Researcher: The target is the DRBM domain-containing protein from Agaricomycetes.
Target sequence: MSSHYRMQLNNIVAQQRRALTYREVATGPKHDPLWTVAVYVNMVEFGRAVGKNLNATKEEAARQALALISQGY
Starting nanobody, numbered sequentially: QVQLAESGGGLVQPGGSLRLSCSASGGTDSILGMGWYRQAPGKQRELVASIILFGSGYTNYADSVKGRFTISRDNVEKRVYLEMNNLKPEDTAVYYCNAVTTDGQYWGQGTQVTVSS

The predicted pose of the binder on its target:
Amino acid sequence: MSSHYRMQLNNIVAQQRRALTYREVATGPKHDPLWTVAVYVNMVEFGRAVGKNLNATKEEAARQALALISQGY
Amino acid sequence: QVQLAESGGGLVQPGGSLRLSCSASGGTDSILGMGWYRQAPGKQRELVASIILFGSGYTNYADSVKGRFTISRDNVEKRVYLEMNNLKPEDTAVYYCNAVTTDGQYWGQGTQVTVSS
């Protein structure tokens, strides 16, 4: 439902002049993959999630990164 | 709900050492990172050191403590340590443990560190 975590993460990372990248890996059957998404801030892993829906998995990984960044990480 | 307990504060002379410990209990599987903050009277609470509890275990330090303080973690239990060496009077503050979760953050009650002759 909410796709706001990636947008919020992009905004704050850009404001801080830090790099933001995502890595996405699919495993399992090609017709029903399991996604692992990791979020990196200045090449440091700030979030990681696993799920069947890629976009939702990206949002959860971004949510974790936001939680850390908002506390000064 | 995460609960944090600090220990290890005290009074030391300049140049001395202390080791702070923080134990987390309750809901600890959701903890993403832990860290130490400090607040001296009349000053804002400031980050001292933090550690991400997944991936490479990335650590970060305030410039004022780099090379003197070390944050570390216990791999089995949600516990972090702050080794403080070569302490200076300006390190005098209440030190607070902090834990970051997807639901928000949690603070310990603080432990006093006093560096004085």
All structures here are computed, and every effect on binding is a computed estimate, taken from how a structure prediction model rated the interface, not a measurement. Take the starting nanobody as the working design. What does Ile52→Leu/Gly55→Val do, with both positions in the second binding loop, CDR2?

Modeller: Predicted affinity is much lower, so the working design stays as it is. Ile52 lies against the target's Phe46, Leu68 and Tyr73, and Leu52 still reaches all three. Gly55 only grazes the target's Glu45, and Val55 has no lasting contact. The binder's Thr102 even gains a hydrogen bond to the target's Arg63. These contacts don't explain so large a drop, and the pair can't be separated.

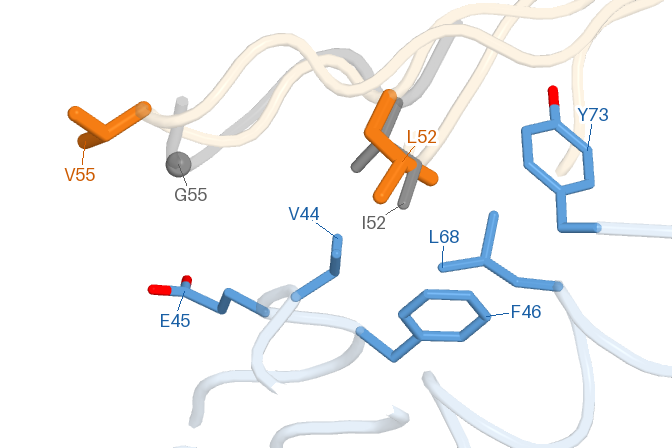
Close-up of Ile52→Leu/Gly55→Val, with the old side chains gray, the new ones orange and target residues including Phe46, Leu68 and Tyr73 blue. Each close-up shows one of several predicted models, with close polar atoms joined by dashes; some don't hold up in repeat predictions, and the text doesn't count them.

Researcher: What about Ile52→Asn/Thr102→Ile, which pairs the same CDR2 position with one in the third loop, CDR3?

Modeller: This design ranks far lower, and neither substitution is kept. In the working design, Thr102 touches the target's Arg63 and Gln64 and its backbone hydrogen-bonds to Arg63. With the pair in place, the model can't settle on a trustworthy arrangement, so there are no new contacts to read. One likely contributor is polarity: Asn52 would put a polar amide where Ile52 offers a greasy surface to Phe46 and Leu68.

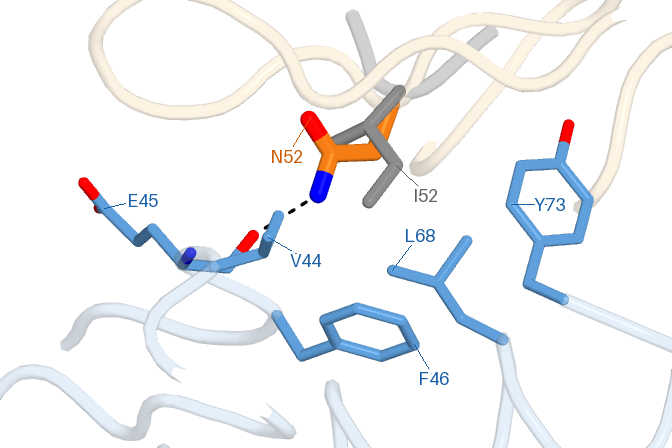
Close-up of Ile52→Asn beside target residues including Phe46, Leu68 and Tyr73.

Researcher: And Gly35→Ile/Thr102→Asn, with position 35 at the first loop, CDR1?

Modeller: It is expected to be a much weaker binder, and the working design is unchanged. Gly35 has only a marginal contact with the target's Tyr73, while Thr102 makes the Arg63 and Gln64 contacts already described. Again the predicted complex is too uncertain to show what replaces them. Ile35 adds considerable bulk where there was no side chain, which may disturb the fit, but Asn102 could equally be at fault.

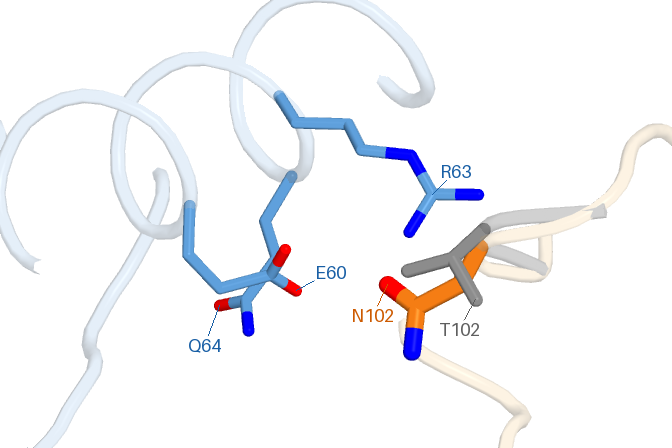
Close-up of Thr102→Asn, laid onto the earlier design's pose, near the target's Glu60, Arg63 and Gln64.

Researcher: In CDR2, how does Phe54→Tyr/Gly55→Val fare?

Modeller: Predicted affinity is lower, though not drastically, and neither change is carried forward. Phe54 rests on the target's Glu45, Phe46, Gly47 and Leu68. Tyr54 keeps Glu45 and Gly47, loses Phe46 and Leu68, and gains a hydrogen bond to Gln64. Val55 again finds no steady partner. A plausible reading is that the new polar contact doesn't make up for the lost nonpolar ones, although Val55 may share the blame.

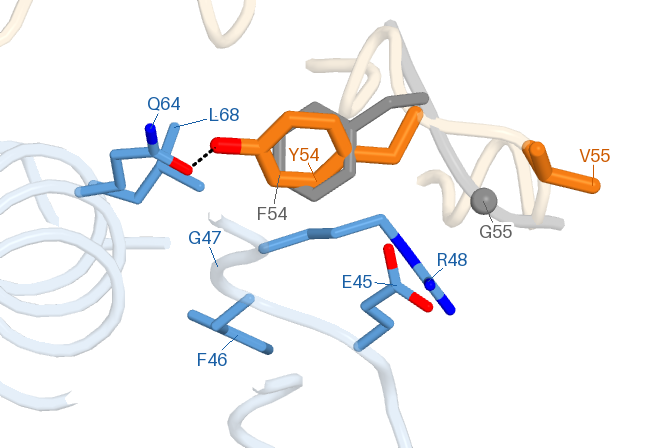
Close-up of Phe54→Tyr/Gly55→Val near target residues including Phe46, Gly47, Gln64 and Leu68.

Researcher: What happens with Ile52→Leu/Thr102→Val?

Modeller: The design ranks lower, and the working design stands. Leu52 covers the same three target residues as Ile52. Val102 still touches Arg63 and Gln64, but the backbone hydrogen bond to Arg63 is gone, and the binder's Phe54 no longer rests on Gly47. Those losses may account for part of the drop. The two substitutions arrive together, so neither can be singled out.

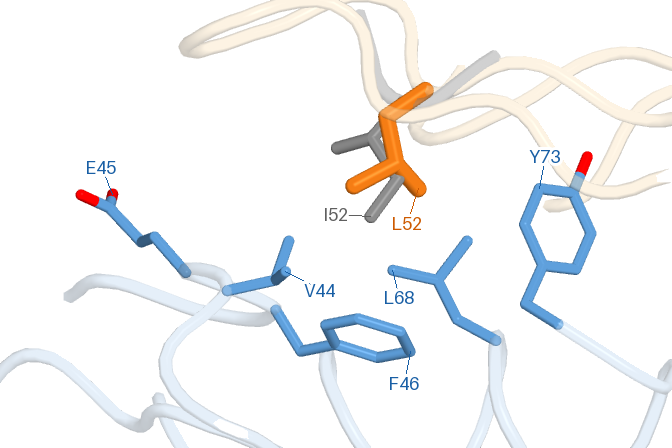
Close-up of Ile52→Leu near target residues including Phe46, Leu68 and Tyr73.

Researcher: Leu32→Phe/Ile52→Val joins a CDR1 position to the CDR2 one. What is its effect?

Modeller: It is expected to reduce affinity sharply, so both original residues stay. Leu32 sits against the target's Gln64 and Leu68, next to the surface that Ile52 covers. The model offers no reliable arrangement for the new pair. Both replacements are still nonpolar, so polarity can't be the problem; a change of size on each side, larger at 32 and smaller at 52, may spoil the fit.

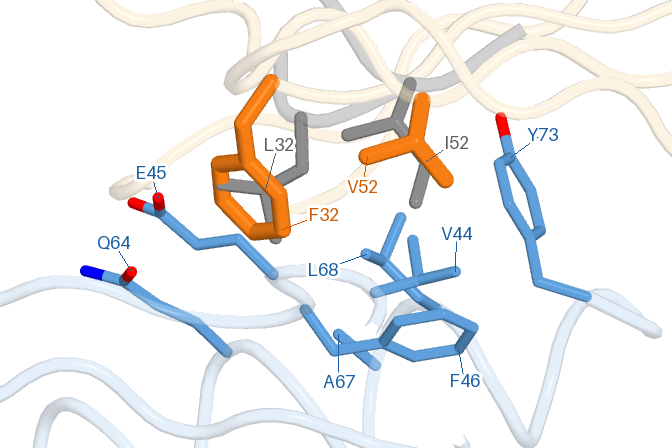
Close-up of Leu32→Phe/Ile52→Val near target residues including Phe46, Gln64, Leu68 and Tyr73.

Researcher: How about Ser50→Asp/Thr102→Val, one substitution at CDR2 and one in CDR3?

Modeller: Predicted affinity is lower, and the working design is kept. Ser50 lies against the target's Tyr73, and Asp50 does too. Val102 holds on to Arg63 and Gln64 without the backbone hydrogen bond to Arg63. The acidic group may suit the spot beside Tyr73 less well than a small neutral serine, but the lost hydrogen bond is just as good a candidate.

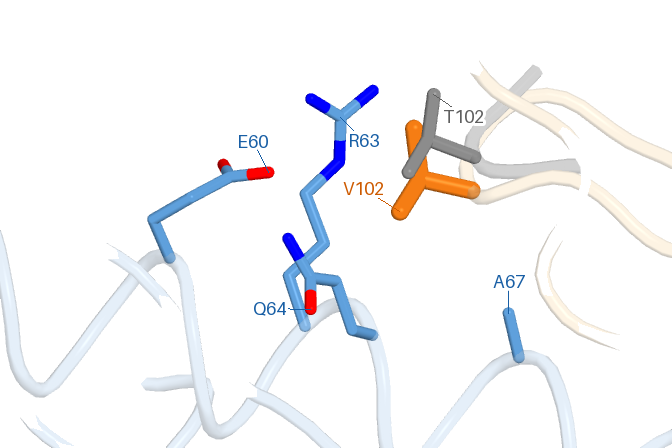
Close-up of Thr102→Val near the target's Glu60, Arg63, Gln64 and Ala67.

Researcher: In CDR1, what does Thr28→Ser/Gly33→Ala do?

Modeller: This design ranks higher, and both substitutions are carried forward. Position 28 has no steady contact with the target before or after. Gly33 only brushes Leu68 and Tyr73, whereas Ala33 settles against Tyr73. That added nonpolar contact may help. It comes at a cost, though: Met34's backbone hydrogen bond to Tyr73, Tyr37's side-chain hydrogen bond to the backbone of Gln71, and Phe54's contact with Leu68 all disappear. The contact list alone therefore doesn't fully explain the gain.

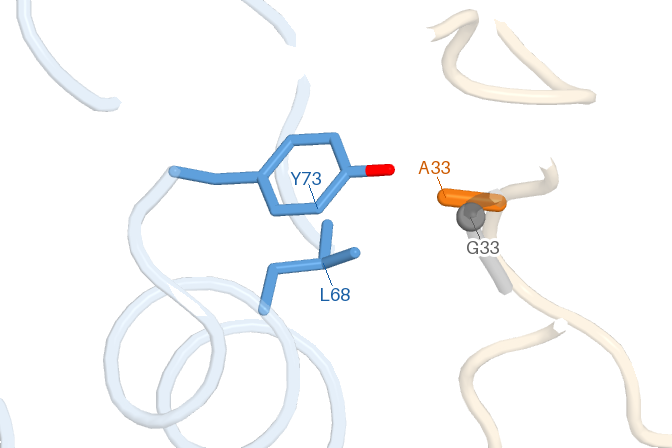
Close-up of Gly33→Ala near the target's Leu68 and Tyr73.

Researcher: On that working design, what about Thr102→Asn/Asp103→Glu, neighbours in CDR3?

Modeller: It is expected to be a far weaker binder, and neither change is kept. Asp103 forms a salt bridge with the target's Arg63, and Glu103 preserves it. Asn102 still touches Arg63 and Gln64 and adds a hydrogen bond to Glu60. Ile52, however, loses its contact with Leu68. The longer acid may shift the loop slightly, but the visible contacts don't account for such a large fall.

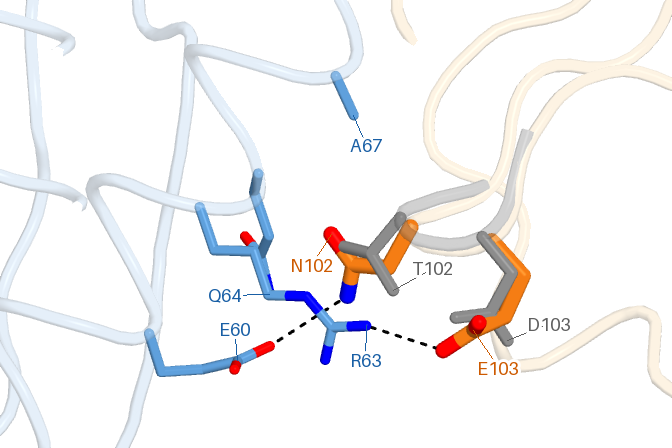
Close-up of Thr102→Asn/Asp103→Glu near the target's Glu60, Arg63, Gln64 and Ala67.

Researcher: And Ile52→Thr/Asp103→Glu?

Modeller: Predicted affinity drops steeply, and the working design remains. Ile52 covers Phe46, Leu68 and Tyr73, and Asp103 pairs with Arg63. Here the model finds no dependable placement for either replacement. Threonine brings a hydroxyl to a largely nonpolar contact, which may weaken it, though Glu103 changes at the same time.

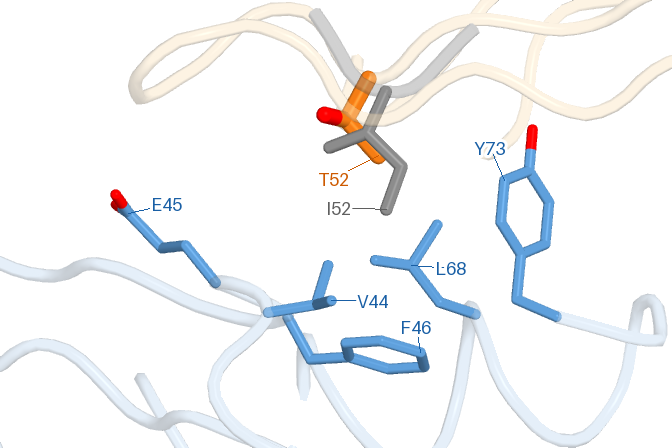
Close-up of Ile52→Thr near target residues including Phe46, Leu68 and Tyr73.

Researcher: What is the effect of Ser50→Met/Thr102→Tyr?

Modeller: The design ranks far lower, and both substitutions are dropped. Ser50 is the small residue against Tyr73, and Thr102 touches Arg63 and Gln64. Both replacements are much larger, and crowding is a reasonable suspicion. The predicted arrangement is too unsure to confirm it or to say which side chain matters more.

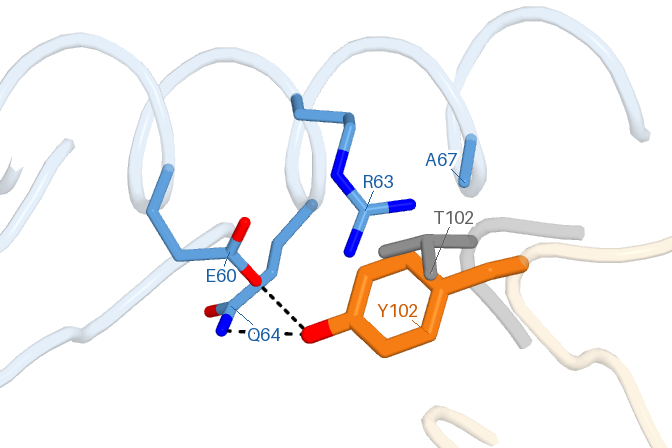
Close-up of Thr102→Tyr near the target's Glu60, Arg63, Gln64 and Ala67.

Researcher: Ala33→Met/Ser50→Val changes two residues that both face Tyr73. How does it do?

Modeller: It is expected to reduce affinity severely, so Ala33 and Ser50 stay. Both lie against the target's Tyr73 in the working design. With two bulkier side chains there, the model no longer gives a believable arrangement. Limited room beside Tyr73 would fit that result, but the pair doesn't show whether one change alone would be tolerated.

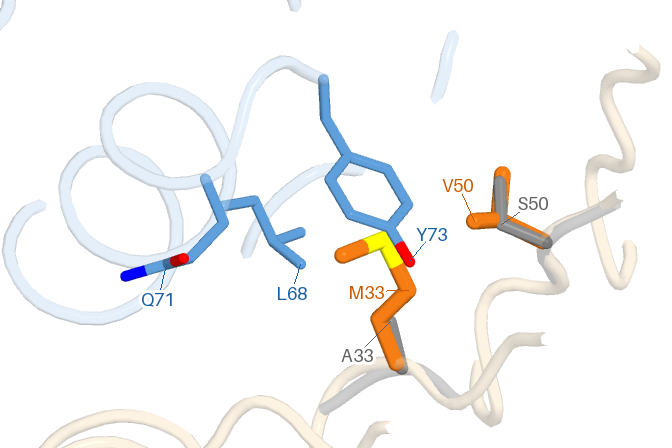
Close-up of Ala33→Met/Ser50→Val, laid onto the earlier design's pose, near the target's Leu68, Gln71 and Tyr73.

Researcher: What about Gly55→Asp/Thr102→Val, in CDR2 and CDR3?

Modeller: Predicted affinity is higher, and both substitutions join the working design. Val102 keeps Arg63 and Gln64 and adds Ala67, while Phe54 gains a contact with the target's Arg48. Asp55 sits close to Glu45, and two negative charges should repel, so that proximity is an unlikely source of the gain. The extra nonpolar contact between Val102 and Ala67 is a better candidate, though the pair isn't separated.

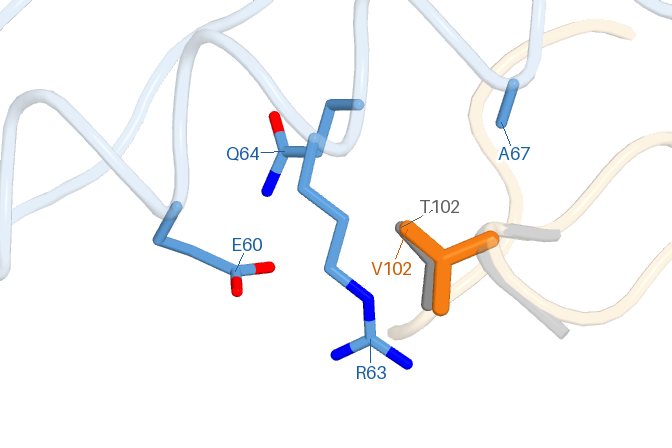
Close-up of Thr102→Val near the target's Glu60, Arg63, Gln64 and Ala67.

Researcher: And Ser50→Ile/Val100→Glu?

Modeller: This is expected to be a much weaker binder, and nothing is carried forward. Val100, in CDR3, rests on the target's Leu68 and Gln71, while Ser50 touches Tyr73. No trustworthy arrangement emerges for the new pair. Glu100 would place a charge against nonpolar Leu68, a likely penalty, and Ile50 adds bulk beside Tyr73 as well.

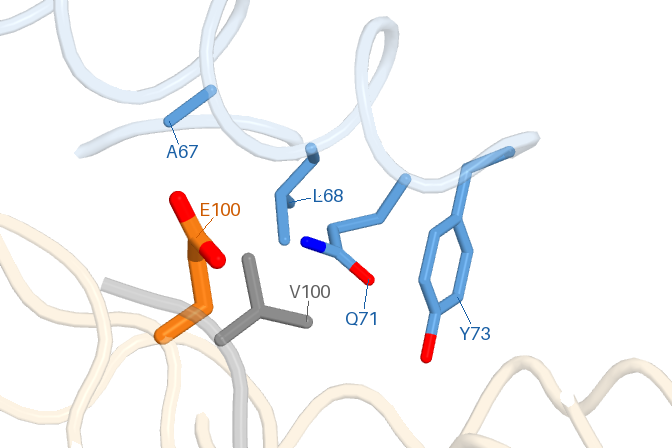
Close-up of Val100→Glu near the target's Ala67, Leu68, Gln71 and Tyr73.

Researcher: How does Asp55→Ser/Thr101→Ser compare?

Modeller: Predicted affinity is essentially unchanged, so the working design keeps Asp55 and Thr101. Ser55 replaces the unfavorable closeness to Glu45 with a hydrogen bond to it. Residue 101 only grazes Ala67, with either side chain. Position 55 may lie too near the edge of the contact for the exchange to count for much.

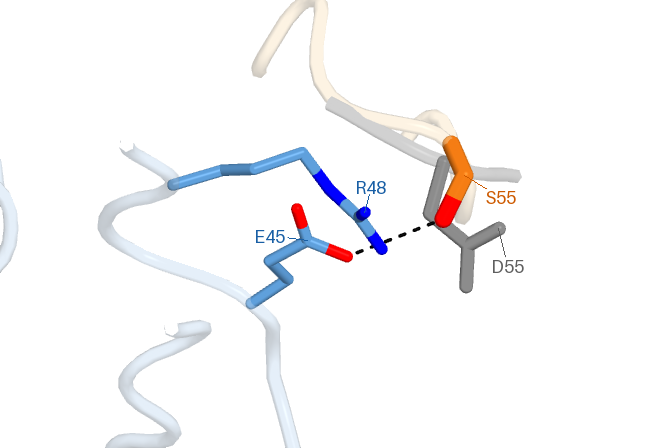
Close-up of Asp55→Ser near the target's Glu45 and Arg48.

Researcher: What does Met34→Phe/Ser56→Asn do, in CDR1 and CDR2?

Modeller: The design ranks higher, and both substitutions are kept. The contacts offer no explanation: residue 34 only skims Tyr73 before and after, and residue 56 has no steady contact either way. An indirect effect on the shape of the loops is possible, but nothing here demonstrates it.

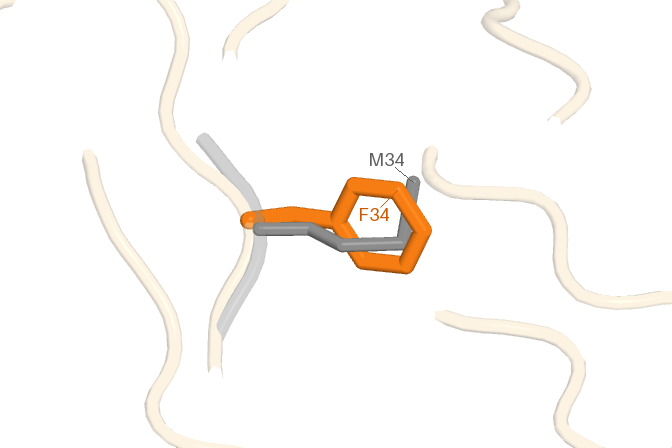
Close-up of Met34→Phe, where no target residue is close enough to be drawn.

Researcher: Which design is the best overall, and how does it compare with the start?

Modeller: It is this latest working design, which carries Thr28→Ser, Gly33→Ala, Met34→Phe, Gly55→Asp, Ser56→Asn and Thr102→Val. It ranks far higher than the starting nanobody, and its interface is predicted with confidence. Whether it really binds is unknown.
Final design: QVQLAESGGGLVQPGGSLRLSCSASGGSDSILAFGWYRQAPGKQRELVASIILFDNGYTNYADSVKGRFTISRDNVEKRVYLEMNNLKPEDTAVYYCNAVTVDGQYWGQGTQVTVSS

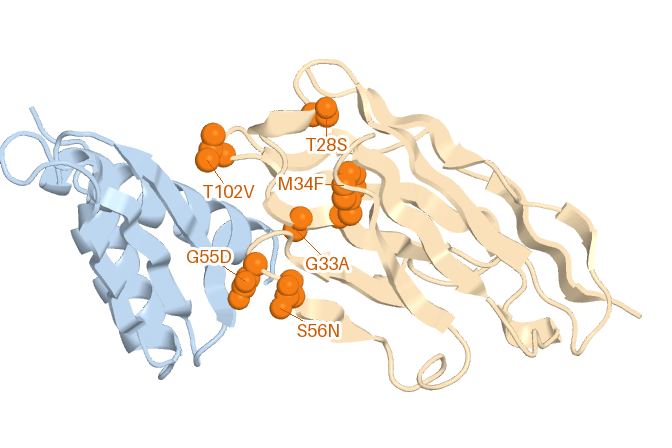
The whole final complex, with the target pale blue, the binder pale orange and the side chains that differ from the start shown as orange spheres.

Researcher: So what does this target want from a binder?

Modeller: The predictions favor a nonpolar center. The binder's Ile52 covers Phe46, Leu68 and Tyr73, and Leu, Asn, Val and Thr there all come with lower predicted affinity, always alongside a second change. Phe54 suits the strand around Phe46 and Gly47, and Tyr was worse in its one paired test. Leu32 and Val100 also meet Leu68; keep them nonpolar, and avoid a charge at 100.

Beside Tyr73, small side chains look best. Ala33 appears in an improved design, while Met33 and every replacement of Ser50, whether acidic or bulky, appear in worse ones.

At the Arg63 end, keep Asp103 for its salt bridge. Glu can form one too, yet both designs containing it rank far lower. Position 102 depends on its partners: Val is part of one improvement and two declines, whereas Ile, Asn and Tyr appear only in large declines. Gln105 hydrogen-bonds to Gln71 and Tyr58 touches Val44, but neither was varied.

Position 55 is more forgiving: Asp and Ser rank about equally, although Val accompanies two declines. Because every design changes two residues at once, these are leanings, and single substitutions would be needed to firm them up.